The target is a nuclease from Pseudomonadota, possibly a single domain of the protein.

Target sequence: MMGLEATDANGGGPASINVRVIDGDTIVLDGERIRIVGMDACELGQTMILDGRQWDCGEAGRIRMVQLIGSSAVRCDCERRDVYGRRVARCFVGELDLGRQLVAEGLAVVYRFRGRPTAPELVAVEAEARRAGVGIWSADEIIDPGAHRRGGRN

Starting minibinder sequence: MTNFESVLVTIEIMGRPMAKGMSKEALKDFLELMKKSAFQKGLTEEEWKKIEALIRKLYKEPN

Predicted complex (target, then binder):
């Protein structure tokens, strides 16, 4: 019964192999920048300390996104455009939700706008990654991207 | 410091989610990706060989 629905009809554009990864939460698909919704990856150049060692968490997120995509086609569900013209969307390789996967691996945190998660379903995924102590959650001092930005305005 | 240590930590971190191992083809692609990243960070060939050995050790199929 479930196998009767192939793809397509449910929101979002067709899959494309014309994809380039900018960083852990931003890709270019068919020449348009897409911000992956609901998650917030380390910025390029952002580092943390793990067991007394410097870790480039921004590069790690970018590398993992490249690895997850590989040569596969990417399909994104376009939600809206931000003030910079980027689409904010959920993006998939087959059934794999790319943003959810990075949160599950501790390579991104839940994105919150004014304190509220923009993709509430990721909260439990983040909680499990934190419980398991993976990625960002294994750092000596955990500074998520949102908290880092708020602290910087002080 | 160092870019070498940062790449080592990245490999160790990414190894946990992929503890189930990779196919030979996936490992080859990952090695090419990591090699490009390492040289962009200025690692020497000697440093890269250490990274490559670690990747093969961590991502080799357990059986």
């Amino acid at each position: 019964m479930m196998g009767l629905e192939a793809t397509d009809a449910n929101g979002g554009g067709p899959a494309s192999i014309n994809v380039r990864v900018i960083d852990g939460d931003t890709i270019v698909l068919d020449g348009e920048r897409i911000r992956i919704v609901g998650m917030d990856a380390c910025e390029l150049g952002q580092t943390m300390i793990l067991d007394g060692r410097q870790w480039d968490c921004g590069e790690a997120g970018r590398i993992r996104m490249v690895q997850l995509i590989g040569s596969s086609a990417v399909r994104c569900d376009c939600e809206r455009r931000d003030v910079y013209g980027r689409r904010v969307a959920r993006c998939f390789v087959g059934e794999l939700d790319l943003g959810r996967q990075l949160v599950a691996e501790g390579l991104a945190v839940v994105y919150r706008f004014r304190g509220r998660p923009t993709a509430p379903e990721l909260v439990a995924v983040e909680a499990e990654a934190r419980r398991a102590g993976v990625g960002i959650w294994s750092a000596d001092e955990i500074i998520d991207p949102g908290a880092h930005r708020r602290g910087g305005r002080n | 410091m160092t870019n070498f240590e940062s790449v080592l930590v990245t490999i160790e971190i990414m190894g946990r989610p992929m503890a189930k191992g990779m196919s030979k083809e996936a490992l080859k692609d990952f090695l090419e990706l990591m090699k490009k990243s390492a040289f962009q960070k200025g690692l020497t060939e000697e440093e890269w060989k250490k990274i490559e050995a670690l990747i093969r050790k961590l991502y080799k199929e357990p059986n």

All structures and effects on binding described here are computational predictions, not laboratory measurements.

Step 1 changes M to L at position 34, and the binder bearing this edit is predicted to stick to the target worse than the parent sequence. M34, in the binder's second helix, rests on target I63. Leucine is also hydrophobic, but its branched, less flexible side chain may fit this arrangement poorly. The variant has no reliable pose in which to check this, and the edit is dropped.

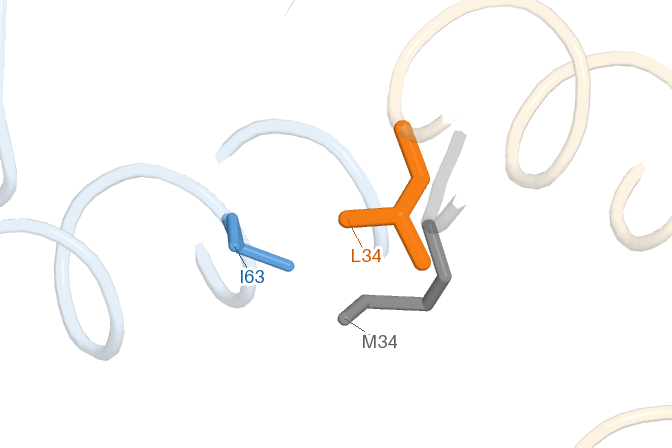
M to L at position 34 beside target I63, with the old side chain gray, the new one orange and target residues blue. In every panel, a dashed line is a polar contact in that particular model; the text goes by what most predictions agree on, which may be fewer bonds.

Step 2, F to R at position 30, is a predicted loser for binding. Binder F30, also in the second helix, lies against target Q67. The variant cannot be placed with confidence, perhaps because a flexible, charged chain substitutes poorly for a flat, nonpolar ring. F30 stays.

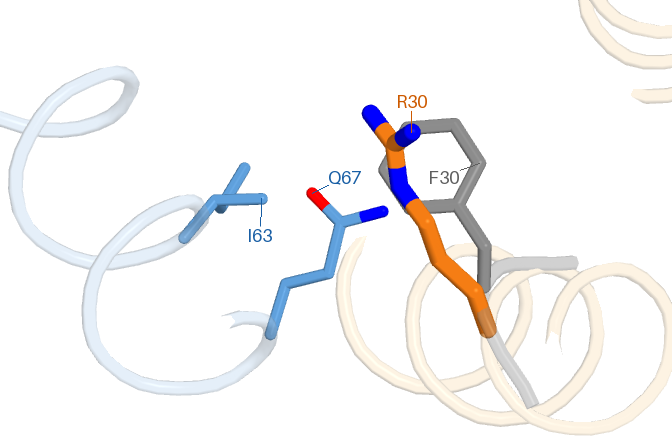
F to R at position 30, overlaid on the parent pose, with target I63 and Q67.

Step 3 combines S to E at position 6, E to D at 12, F to Y at 30 and K to E at 41. Once these are introduced, the binder is predicted to be weaker. In the parent sequence, S6 hydrogen-bonds to the backbone of target D56, E12 pairs with target R53, and K41 pairs with target D56 beside target E59. Both new glutamates could be repelled by this acidic patch, but the pose is uncertain and no edit can be singled out. None is kept.

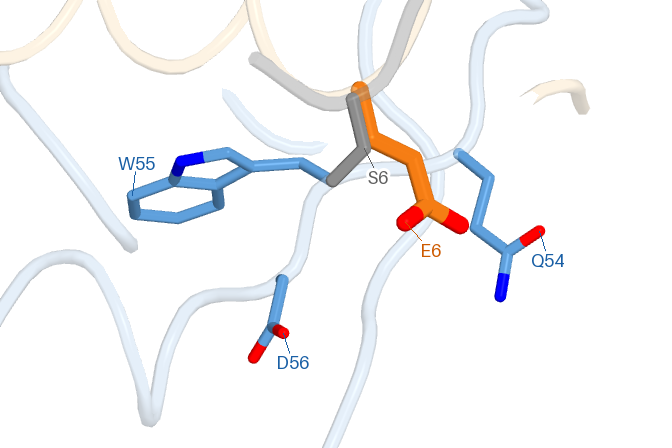
S to E at position 6, overlaid on the parent pose, with target Q54, W55 and D56.

In step 4, the binder bearing L to A at position 33 is expected to hold the target less well than the parent sequence. Binder L33 covers target I63, V66 and Q67 along one helix. Alanine probably leaves too much of that surface uncovered in this arrangement, and no dependable pose emerges. The edit is set aside.

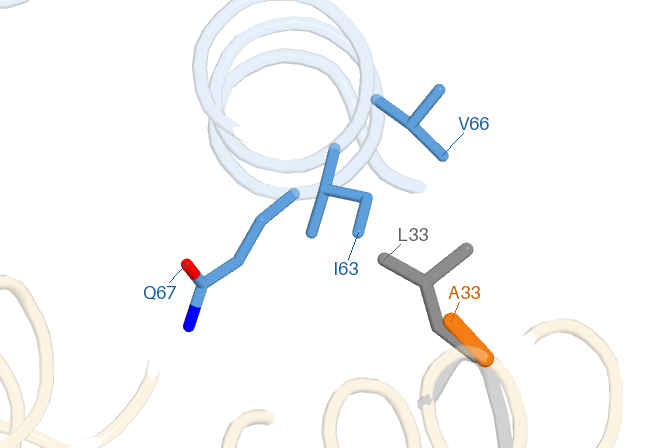
L to A at position 33, overlaid on the parent pose, with target I63, V66 and Q67.

Step 5, S replacing V at position 9, counts as a loser for predicted binding. V9, in the binder's first helix, nestles against target L50, R53 and W55. A small, polar serine presumably gives up that packing without compensation here, although the variant's placement is unresolved. The parent sequence stands.

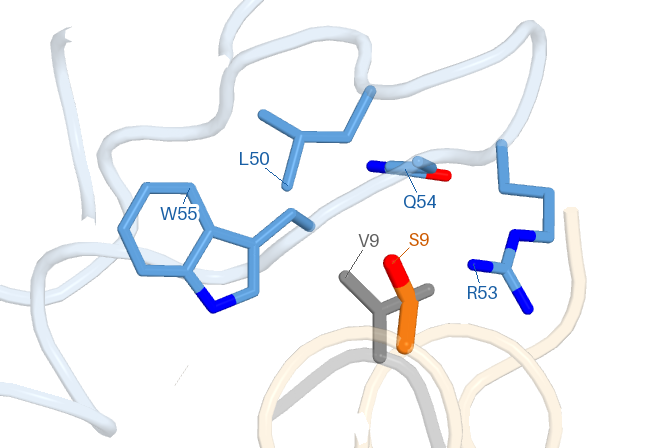
V to S at position 9, overlaid on the parent pose, with target L50, R53, Q54 and W55.

Step 6 introduces E to K at position 12, M to D at 14, R to E at 16 and M to K at 22, and the binder becomes weaker in the prediction. Previously, binder E12 pairs with target R53, M14 leans on target R64, R16 hydrogen-bonds to the backbone of target G133, and M22 grazes target Q67. Like charges at R53 or the loss of nonpolar bulk at position 14 could be responsible, but no trustworthy pose is available. All are discarded.

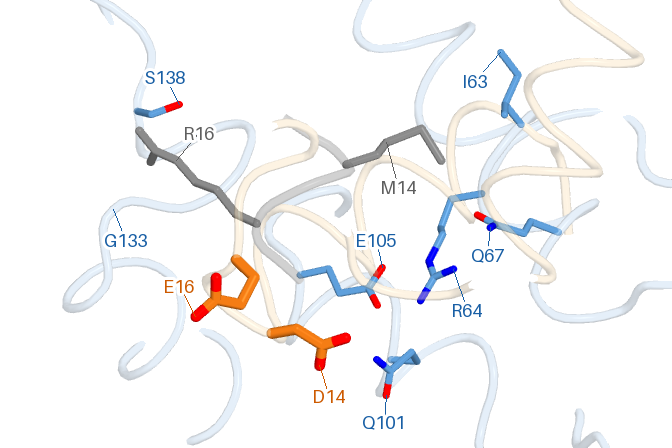
M to D at position 14 and R to E at 16, overlaid on the parent pose, with target residues including R64, E105 and G133.

In step 7, the binder bearing M to W at position 1, V to I at 9, M to L at 14 and F to D at 30 is predicted to bind worse than the parent sequence. Binder M1 only brushes target Q54, and positions 9 and 14 stay hydrophobic. Replacing the ring beside target Q67 with an acid is the harshest chemical change, but the group is tested together and gives no clear pose. It is not retained.

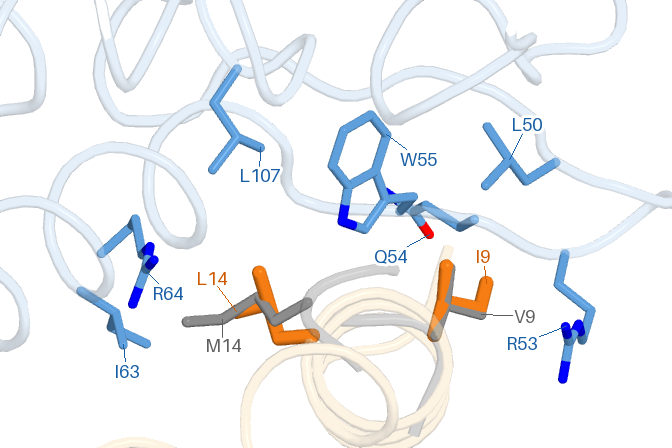
V to I at position 9 and M to L at 14, overlaid on the parent pose, with target residues including L50, W55, R64 and L107.

Step 8 makes V to S at position 9, T to V at 10, M to E at 22 and Q to E at 40, together a predicted winner for binding. Binder S9 still touches target W55 and now hydrogen-bonds to the backbone of target D56, while binder S6 trades that backbone bond for another hydrogen bond to D56. V10 gives up threonine's bond to target W55 and packs against target E59 and A60. Neither new glutamate makes a lasting contact, and binder F30 leaves target Q67. Serine alone was unfavorable in step 5, so its value appears to depend on the accompanying edits. This becomes the parent sequence.

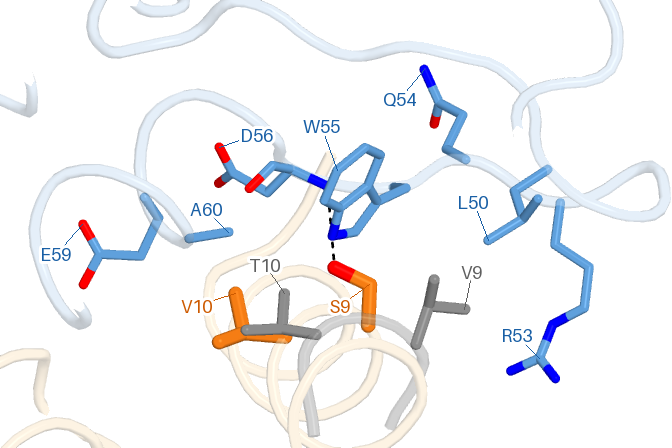
V to S at position 9 and T to V at 10, with target residues including W55, D56, E59 and A60.

Step 9 pairs M to L at position 34 with K to R at 41, and with both in place the binder is predicted to be tighter. Binder L34 keeps the contact with target I63, and R41 keeps the salt bridge to target E59. The gains lie elsewhere: binder M14 reaches target L107, and binder M18 and E22 engage target R64, although binder L33 leaves target I63. The contrast with step 1 could reflect the arginine or the altered parent sequence. Both edits are carried forward.

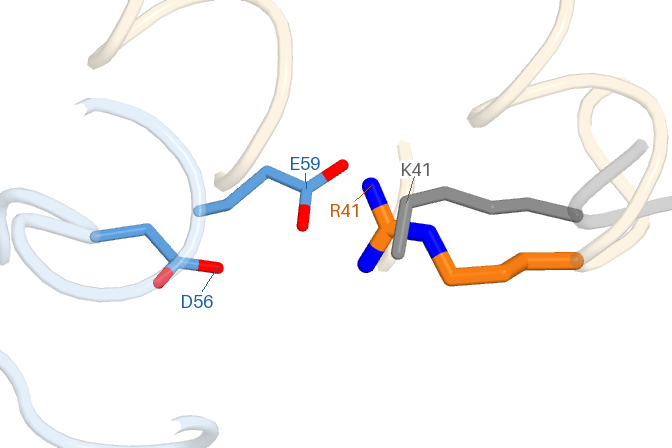
K to R at position 41, with target D56 and E59.

In step 10, the binder bearing M to G at position 14 is predicted to stick far worse than the parent sequence. Binder M14 spans target A60, R64 and L107. Glycine removes this side chain and tends to destabilize helices, either of which could explain why no convincing pose remains. M14 is kept.

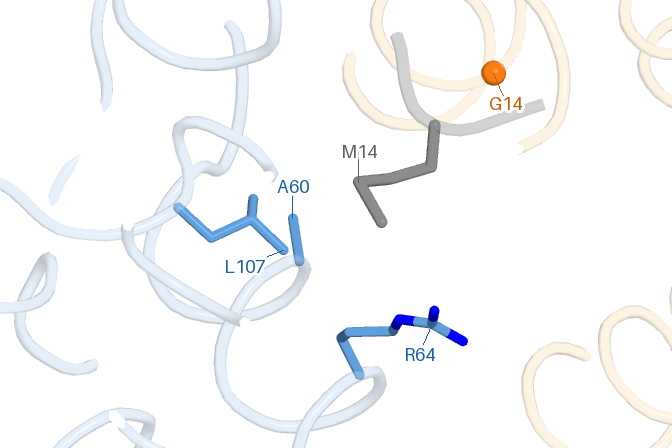
M to G at position 14, overlaid on the parent pose, with target A60, R64 and L107.

Step 11, A to L at position 38, is a predicted winner by a large margin. Binder A38 has no persistent target contact, and leucine only skims target E59 and R62, too little to explain the result directly. The pose shifts, however. Binder V7 now packs on target E59 and I63, and V10 also reaches I63, while M1 releases target T47 and D56 and S9 releases target W55. The added bulk may act by reseating the helices. The edit joins the parent sequence.

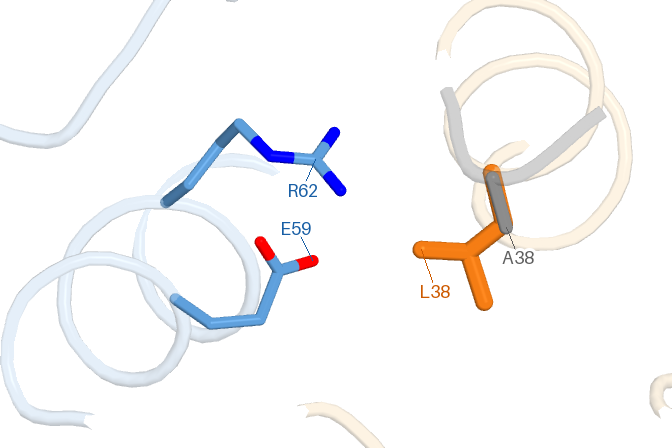
A to L at position 38, with the earlier binder overlaid on the new pose, beside target E59 and R62.

Step 12 brings M to S at position 18 and F to H at 30, and the binder becomes far weaker in the model. Binder M18 packs against target Q67 and hydrogen-bonds to it through its backbone, whereas serine holds no contact. F30 now covers target I63, V66 and Q67, but histidine only grazes Q67. Binder M14 also loses target L107. Reduced nonpolar coverage plausibly outweighs a regained salt bridge between binder E12 and target R53. Both edits are dropped.

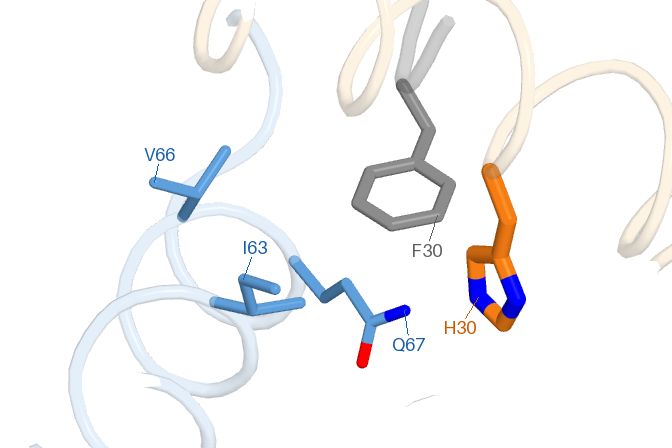
F to H at position 30, with target I63, V66 and Q67.

In step 13, the binder bearing L to A at position 33 is expected to stick better than the parent sequence. Unlike in step 4, binder L33 now faces target G70, and alanine preserves that contact. Binder D29 also settles against G70, and L34 takes over target V66 from F30. Because glycine has no side chain, a small partner may allow a closer approach. The edit is carried forward.

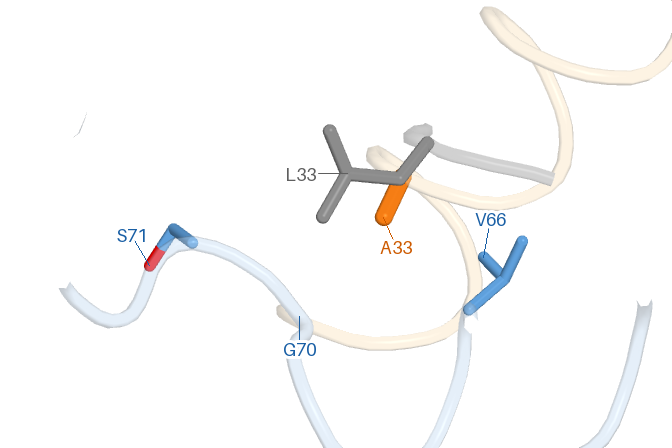
L to A at position 33, with target V66, G70 and S71.

Step 14, V to R at position 7, is a heavy loser for predicted binding. Binder V7 sits against target E59 and I63. Arginine could in principle pair with the glutamate, but it is probably too long and polar for this site, and the variant has no credible pose. V7 remains.

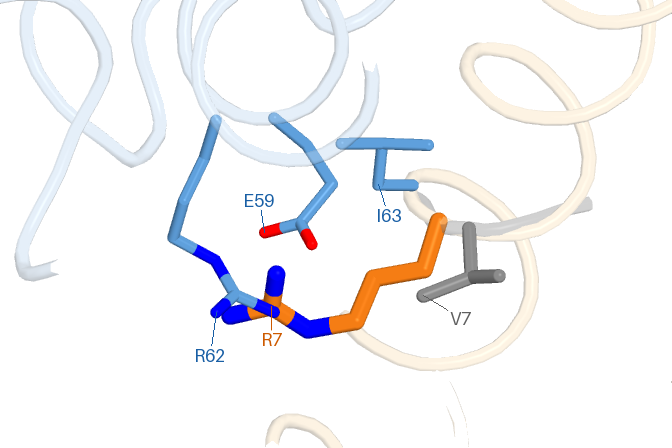
V to R at position 7, overlaid on the parent pose, with target E59, R62 and I63.

Step 15 introduces S to R at position 6 and F to T at 30, making the binder far weaker by prediction. Binder R6 replaces serine's hydrogen bond to target D56 with a salt bridge and still packs on D56 and E59. T30 loses target I63 and hardly reaches Q67. Binder M14 also leaves target W55 and L107, and binder Y59 loses its hydrogen bond to Q67. The salt bridge apparently cannot offset these losses, though the two edits are not separated. Neither is kept.

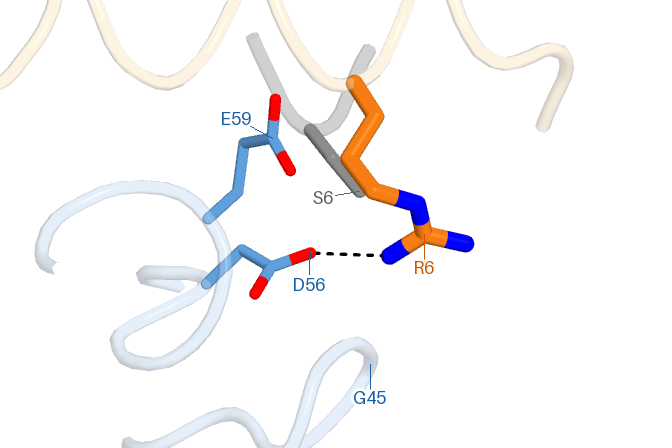
S to R at position 6, with target G45, D56 and E59.

In step 16, the binder bearing K to Q at position 49 is predicted to stick about as well as the parent sequence. This position, in the binder's third helix, makes no sustained target contact with either residue, which fits the neutral result. The parent sequence is unchanged.

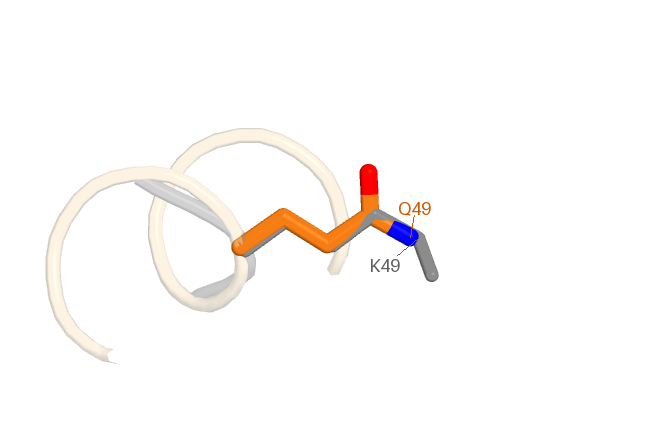
K to Q at position 49, with no target residue near enough to be drawn.

Step 17, R to D at position 41, is a predicted loser for binding. Binder R41 pairs with target E59 and rests against target R62 despite their like charge. Aspartate pairs with R62 instead, and binder E40 gains a salt bridge to target R20. However, the link to E59 disappears, as do those of binder S9 to the target D56 backbone, L34 to target I63 and S37 to target R62. These losses seem to outweigh the new pairs, and R41 stays.

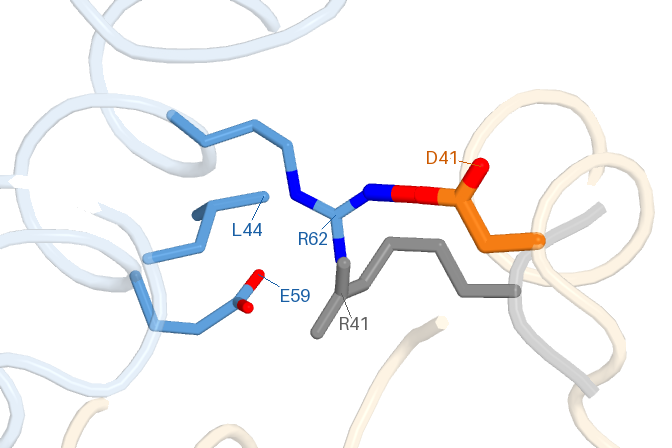
R to D at position 41, with target L44, E59 and R62.

The best design is that of step 13, which accumulates the edits of steps 8, 9, 11 and 13. It is predicted to bind far better than the start, with a confidently modelled interface.

Final sequence: MTNFESVLSVIEIMGRPMAKGESKEALKDFLEALKKSLFERGLTEEEWKKIEALIRKLYKEPN

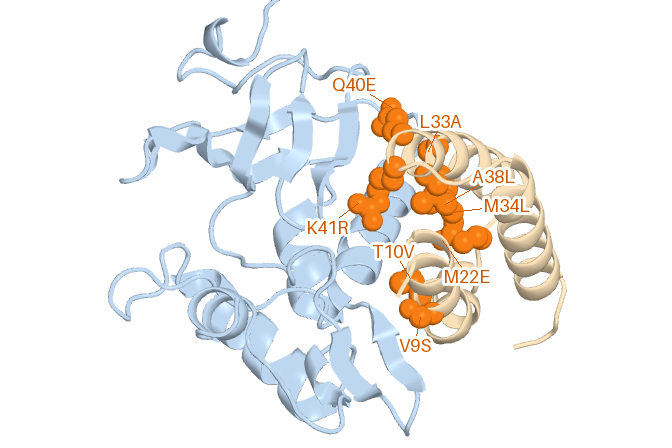
The final complex, with the target pale blue, the binder pale orange and side chains differing from the start shown as orange spheres.

The predictions favor nonpolar coverage of the target helix from E59 to Q67. This comes from compact valines at binder positions 7 and 10, a long methionine at 14 reaching target W55, A60 and L107, and M18, F30 and L34 against target I63, V66 and Q67. Leucine at 38 appears to support this pose, in which position 33 is better small, opposite target G70. Polar contacts frame the patch: binder S6 and S9 with target D56, D29 with target S71, S37 with target R62, Y59 with target Q67, and a basic residue at 41 with target E59.

The predictions disfavor arginine at binder position 7, glycine at 14 and an acid at 41, and every variant replacing F30 fares worse, though mostly alongside other edits. An added salt bridge is no assurance of better predicted binding when packing is lost. Edits at positions 9, 33 and 34 fare differently in different contexts, so they merit retesting when neighboring residues or the pose change.